Mutations in a minibinder against a ribbon-helix-helix protein CopG domain-containing protein from Natrialbaceae

Target sequence: MGRMDHDPSSRVSFGCPDDLLETLDEIADREDMNRSEKLRELVQKEVEAKGDLDAPQPVLPNDERLAEAYRILHERASARHKDKRRVKLEMAKNKLYDNTTPKSAVLDEIIKPLESEGYVSVWAGNQHVWVIVPPMRYTDGEDTVEPGEKAVA

Starting binder sequence: SEFLATLTPEERLHFDLMVNPDDEAIDRFIESIGDNPEGTEVHAAFASARREALGAERRWRLFQASPEEKEAFFEEVLAIVRRKRREAAQ

Computed backbone of the complex, before any changes:
Amino acid sequence: MGRMDHDPSSRVSFGCPDDLLETLDEIADREDMNRSEKLRELVQKEVEAKGDLDAPQPVLPNDERLAEAYRILHERASARHKDKRRVKLEMAKNKLYDNTTPKSAVLDEIIKPLESEGYVSVWAGNQHVWVIVPPMRYTDGEDTVEPGEKAVA
Amino acid sequence: SEFLATLTPEERLHFDLMVNPDDEAIDRFIESIGDNPEGTEVHAAFASARREALGAERRWRLFQASPEEKEAFFEEVLAIVRRKRREAAQ
């Protein structure tokens, strides 16, 4: 049986320095991704960051720190074929910590507020704590649904 | 048990998630959500009921609660969901 990376799509091919690809592969491996998954995550991030501003806008937390964290979690959860729509809590901490938010603070300062506002759902399974990241909602700029009213958690 | 036999598939999923979530229950939750926003709305009643019954802080304390405490919480949530569904049907 062949491997299924995603739905039917265009194939992309390009030349790339070996050193760059080797470093990319090391990064992907640390994040439990293969090369294709990591590249798809990067493409999705670029499109979301710089894509068409007239397109429907995502419904995000009002707090900018939470909004960025939610985008990061959604990008991770959307990029993988395995563990679709979920991110291990330890991976979420690895994606979200920085100079001002240590890993030990990610749960209380980011994940719990996101769940409280309805953007993610956290469940403690037998071997892992999972952050479930449902499909992102979009609006055409009008509005009516408050960010905290999503049916996620 | 006889209580579990009274639950619909949706109610049983939320029992499993709240009382003793294993990987199979989490897989079922994710499958029920699917790939579109409409999937998340199937869980709105339980999400709203959990918020009404506990609020955010008490919910997190229940992650360390006994199985009996978790079952009691689920029964509170279920009662709210069933009450609101009866009221909406009138």

All structures and mutational effects described here are computational predictions, and none has been measured experimentally.

The mutant carrying D27E and I30L, both in binder helix 3, ranks lower than the starting design. Asp27 forms a salt bridge with target Arg86, which the longer glutamate only grazes. Leu30 still packs against target Arg85 and Arg86 but lacks the isoleucine's contact with target Ile132. The lost charge pair is a plausible cause, although the two mutations cannot be separated.

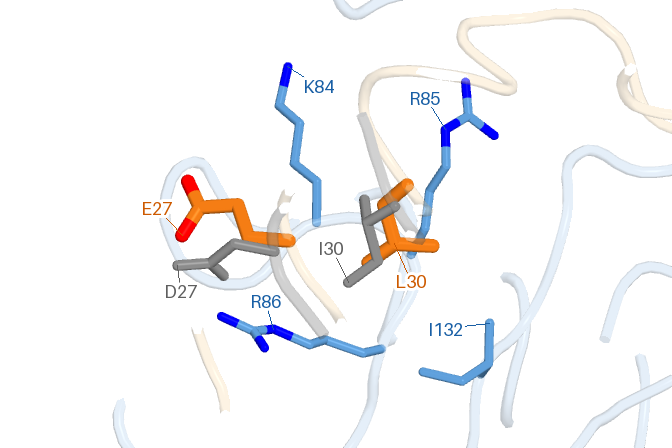
D27E and I30L near target Lys84, Arg85, Arg86 and Ile132, with old side chains in gray, new ones in orange and target residues in blue. These views use one predicted model apiece and draw its polar contacts as dashes; the description keeps to bonds found in a majority of the models.

With I30Y and D35Y in the same helix, predicted affinity falls sharply. In the starting design, Ile30 lies against target Arg85, Arg86 and Ile132, while Asp35 pairs with target Lys84 and Arg85. The mutant cannot be placed reliably on the target, perhaps because two aromatic rings are too bulky for this stretch of the helix.

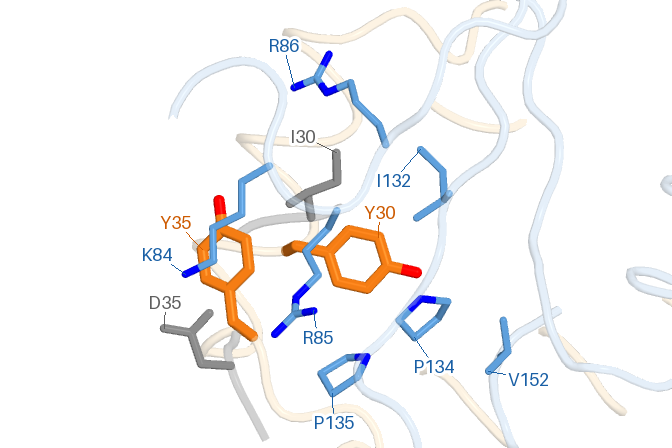
I30Y and D35Y superposed on the earlier pose, beside target Lys84, Arg85, Arg86 and Ile132.

Combining D35Y with A56G in helix 5 also gives a much lower rank. Tyr35 gives up the salt bridges to target Lys84 and Arg85 and merely brushes target Val145, and Gly56 loses the alanine's marginal contact with target Ser116. The binder shifts, separating its Ile26 from target Trp123 and its Ile33 from target Pro135. Both mutants containing Tyr35 fare poorly, which suggests an unwelcome ring, though glycine may also destabilize helix 5.

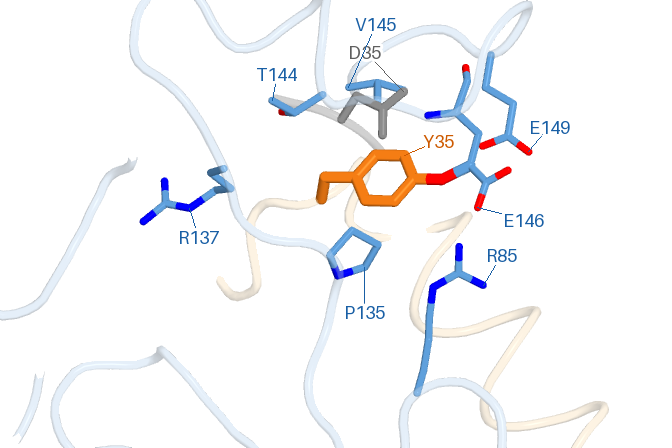
D35Y near target Arg85, Pro135, Arg137 and Val145, with the old binder superposed on the new pose.

Predicted affinity falls steeply for the mutant with L17E in helix 2 and E41I in helix 4. Leu17 normally rests on target Trp123, and Glu41 forms a salt bridge with target Arg137. No dependable pose emerges once they are replaced. Putting a charge against an indole ring and removing one from beside an arginine could each be costly.

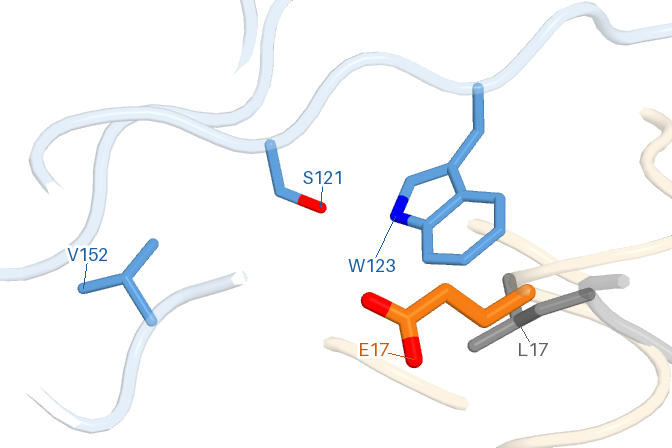
L17E superposed on the earlier pose, near target Ser121 and Trp123.

The mutant with L17F and I26L, in helices 2 and 3, ranks far below the starting design. Both original side chains pack on target Trp123. Phe17 keeps that contact, adds a backbone hydrogen bond to it and reaches target Ile132, whereas Leu26 leaves Trp123 for target Arg86 and Trp130. Binder Ile30 also loses its contact with Arg86. Both mutations preserve hydrophobicity, so side-chain shape appears to matter here.

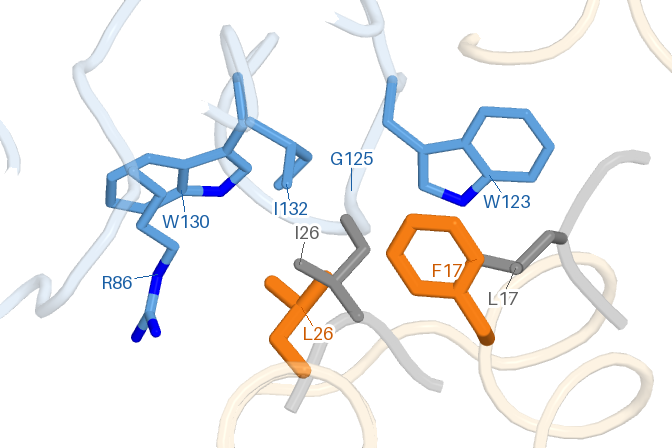
L17F and I26L among target Arg86, Trp123, Trp130 and Ile132.

Introducing P21Y, in the loop before helix 3, together with D27Y produces a large fall in predicted affinity. Pro21 lies at the fringe of target Ala124, Gly125 and Asn126, and Asp27 supplies the salt bridge to target Arg86. The mutant has no reliable pose. Tyrosine can provide neither the proline's backbone restraint nor the aspartate's charge, and either loss may contribute.

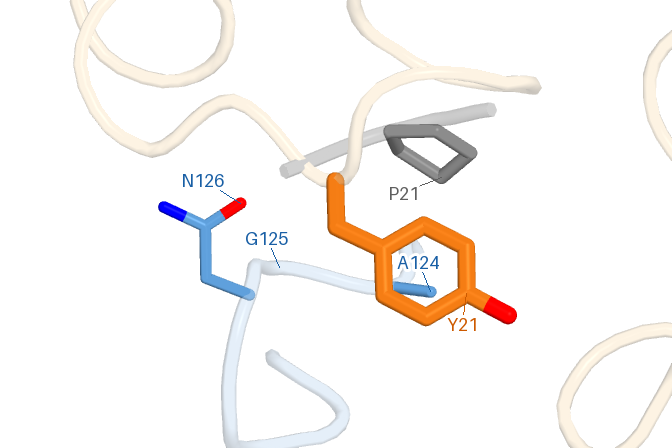
P21Y beside target Ala124, Gly125 and Asn126.

The mutant with A44G and R51H, both in helix 4, ranks higher than the starting design and becomes the best design so far. Arg51 only skims target Ser116, whereas His51 packs against both Glu115 and Ser116 in that target helix. Ala44 has no stable partner, and Gly44 comes just within reach of target Ala151. Elsewhere, binder Asp23 gains a backbone hydrogen bond to target Asn126 and binder Phe63 gains contact with target Trp123. The benefit may lie in these wider adjustments and cannot be assigned to either mutation.

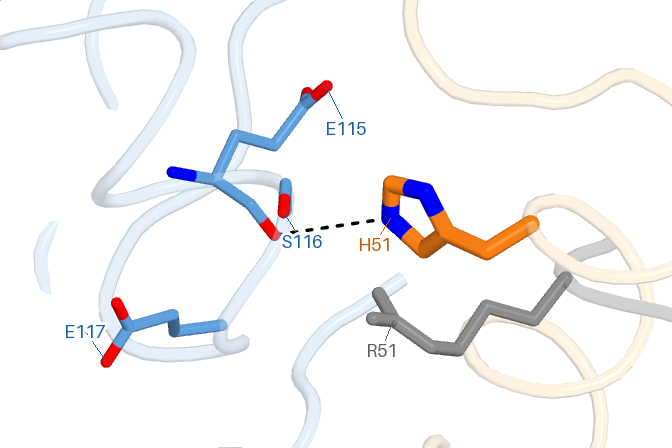
R51H next to target Glu115, Ser116 and Glu117.

Adding W60D and F63R in helix 5 leaves predicted affinity essentially unchanged, and the mutant is not retained. Trp60 packs on target Lys112, Glu115 and Val122, and Phe63 on target Val122, Trp123 and Ala124. Neither charged replacement keeps a stable contact, and binder Arg59 loses its hydrogen bond to the Val122 backbone. Binder Pro21 does move onto Trp123, but the contacts do not explain why so much packing can be lost without penalty.

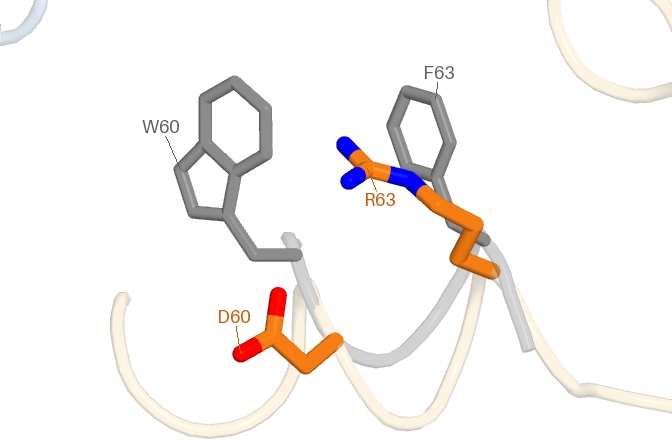
W60D and F63R, with the old binder superposed on the new pose and no target residue close enough to be drawn.

With D22Y in the loop before helix 3 and R50I in helix 4, the mutant ranks much lower than the best design so far. Tyr22 packs on target Asn126, which the aspartate only approaches, and Ile50 contacts target Trp123 as the arginine does. The losses occur elsewhere: binder Ile30 parts from target Ile132, binder Trp60 from target Glu115, and binder Phe63 from target Val122. The mutations may therefore disturb how the helices sit together on the target.

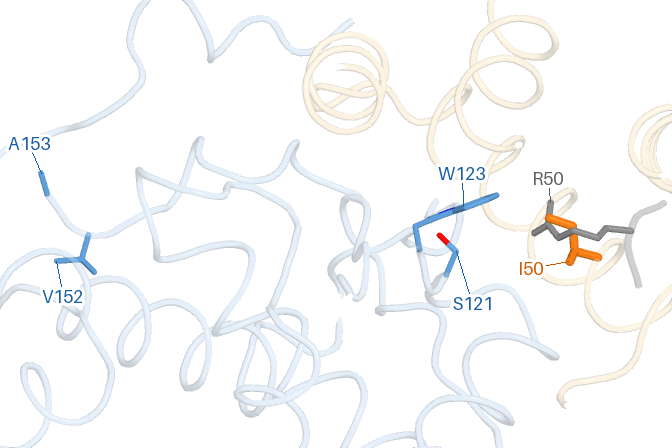
R50I near target Ser121, Trp123, Val152 and Ala153.

Predicted affinity rises with H51R in helix 4 and I80V in helix 6, and this mutant is carried forward. The restored Arg51 trades the histidine's packing for a hydrogen bond to the backbone of target Ser116, a role suited to its long, polar side chain. Neither isoleucine nor valine at binder position 80 makes a lasting target contact, so any effect there is presumably indirect. Binder Pro21, Ile26 and Phe29 gain packing on target Ala124, Trp130 and Ser121, respectively. Since position 51 is back to its starting identity, the advance over the starting design does not require histidine.

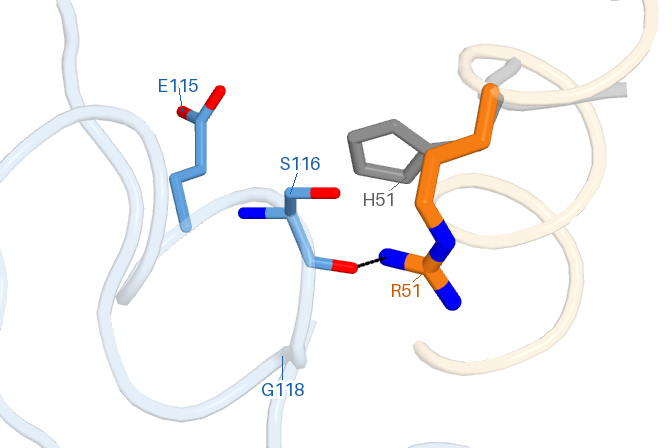
H51R beside target Glu115, Ser116 and Gly118.

The mutant with E41N in helix 4 and F63T in helix 5 ranks far lower. In the best design so far, Glu41 has only a glancing contact with target Lys150, while Phe63 covers target Val122, Trp123 and Ala124. The mutant yields no trustworthy pose. Threonine cannot cover as much surface, but the ring proved dispensable in the W60D and F63R mutant, so its loss alone is an incomplete explanation.

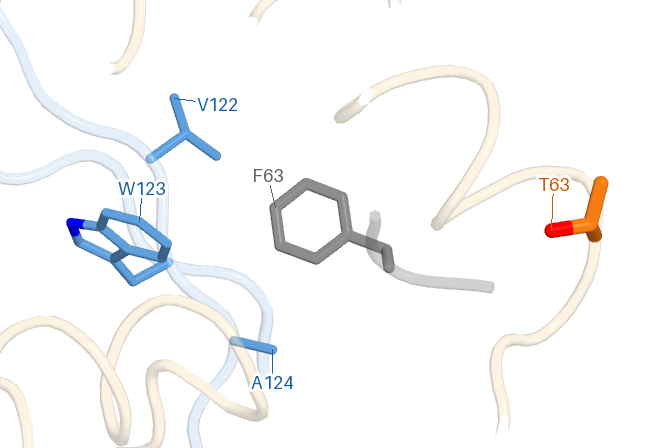
F63T superposed on the earlier pose, next to target Val122, Trp123 and Ala124.

A large fall in predicted affinity follows I26W in helix 3 and R51S in helix 4. Ile26 fits against target Trp123 and Trp130, and Arg51 bonds to the backbone of target Ser116. The mutant's position on the target is uncertain. Another indole may overfill the space beside the target tryptophans, and serine is probably too short to keep the hydrogen bond.

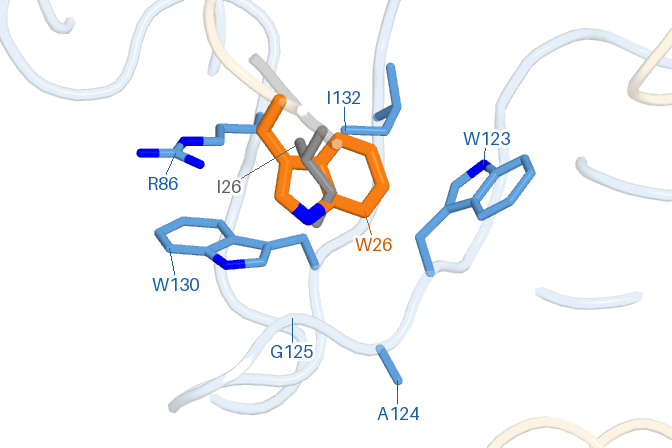
I26W among target Arg86, Trp123, Trp130 and Ile132.

The mutant with D35Q in helix 3 and G44A in helix 4 ranks about level with the best design so far, which stays in place. Gln35 replaces the salt bridge to target Arg85 with faint contacts to target Lys84, Arg85 and Pro135. Ala44 grazes target Ala151, where the glycine has no consistent partner. Unless the mutations offset each other, neither the charge at binder position 35 nor the glycine at 44 is essential. This points toward bulk, more than lost charge, as the difficulty with Tyr35.

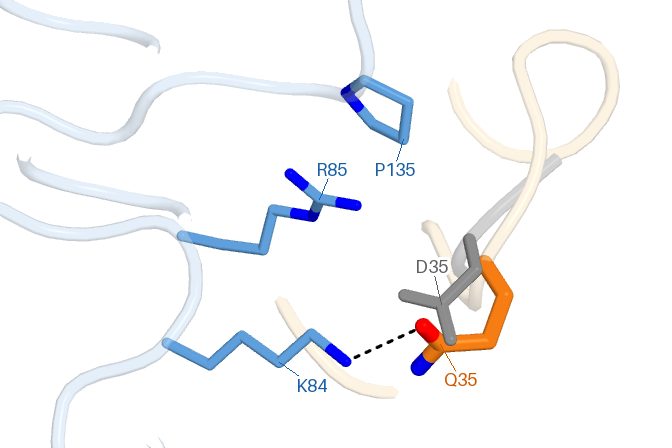
D35Q near target Lys84, Arg85 and Pro135.

For I30A and G34A, a turn apart in helix 3, predicted affinity rises, giving a new best design so far. Ala30 keeps the packing on target Arg85 and Arg86 while releasing target Ile132. Ala34 packs on Arg85, whereas the glycine only brushes target Pro135. The binder shifts, and its Asp23 gains backbone-mediated hydrogen bonds with target Arg86 and Gln127, though it loses some contact with target Asn126. Small side chains may let the helix settle more favorably against the arginines, and alanine generally stabilizes a helix better than glycine.

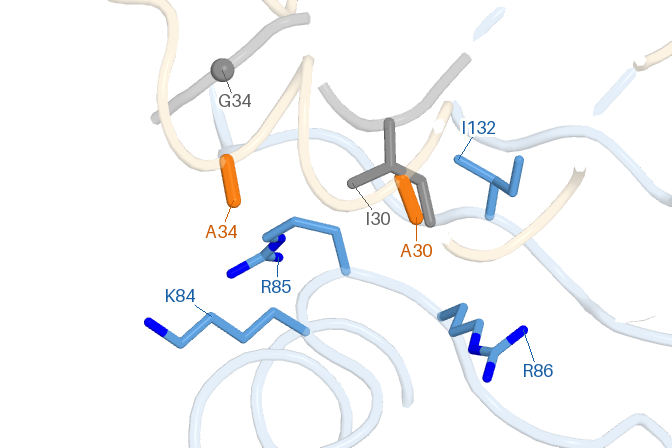
I30A and G34A beside target Lys84, Arg85, Arg86 and Ile132.

The mutant with D23H in helix 3 and F63M in helix 5 ranks much lower. Asp23 now centers a hydrogen-bond network involving target Arg86, Asn126 and Trp130 and the backbones of target Gln127 and His128. Phe63 still lies over target Val122, Trp123 and Ala124. No credible pose is found for the mutant. Histidine is unlikely to reproduce the bonds of a compact carboxylate, making it the stronger suspect, although methionine may contribute.

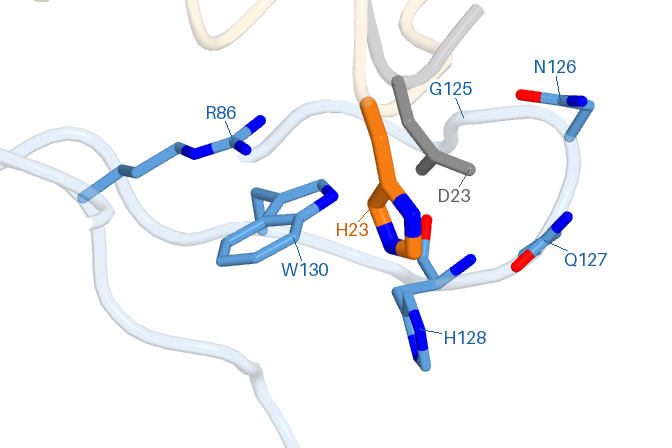
D23H superposed on the earlier pose, among target Arg86, Asn126, Gln127, His128 and Trp130.

Predicted affinity falls markedly with H43L in helix 4 and R59Q in helix 5. Leu43 preserves the histidine's packing on target Val120 and Pro134 but cannot make its hydrogen bond to target Ser121. Gln59 retains none of the arginine's interactions, namely a salt bridge with target Glu115, a hydrogen bond to the target Val122 backbone and packing on target Trp123. The binder shifts and its Asp23 loses part of its network, suggesting that one or both original residues help hold the pose.

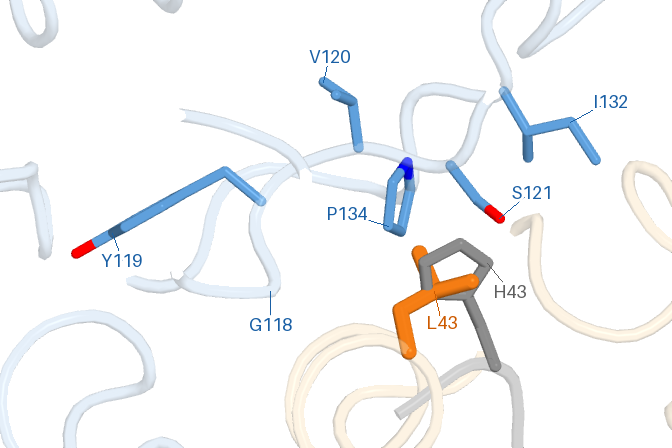
H43L near target Val120, Ser121, Ile132 and Pro134.

The best design overall differs from the start by I30A, G34A, A44G and I80V. It ranks far higher than the starting design, and its interface is predicted with confidence.

Final binder sequence: SEFLATLTPEERLHFDLMVNPDDEAIDRFAESIADNPEGTEVHGAFASARREALGAERRWRLFQASPEEKEAFFEEVLAVVRRKRREAAQ

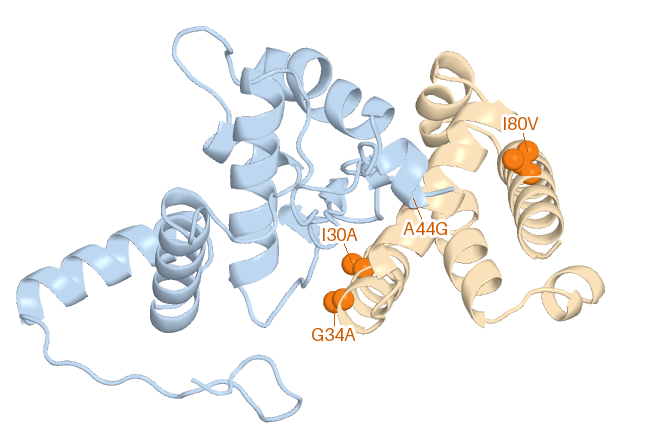
The final complex, with the target in pale blue, the binder in pale orange and side chains that differ from the start as orange spheres.

The predictions favor a binder that surrounds target Trp123 with close packing, supplied by Leu17, Met18, Ile26, Leu62, Phe63 and the long side chains of Arg50 and Arg59. Binder Ile26 also contacts target Trp130 and, with binder Phe29, target Ile132, while binder Ile33, Thr40 and His43 cover target Pro134. Beside target Arg85 and Arg86, the preferred arrangement is alanine at binder positions 30 and 34 with a short acid at 27. The favored polar anchors are Asp23 at the target loop around Gln127, His43 at target Ser121, Arg51 at the target Ser116 backbone and Arg59 at target Glu115. Binder positions 35, 44, 51, 60 and 63 tolerate some substitutions. Because mutations come in pairs, individual preferences remain inferences, but the predictions argue against large aromatic residues at binder positions 26, 27, 30 and 35, against reshaping or charging Leu17 and Ile26, and against removing the polar groups at 23, 43 and 59.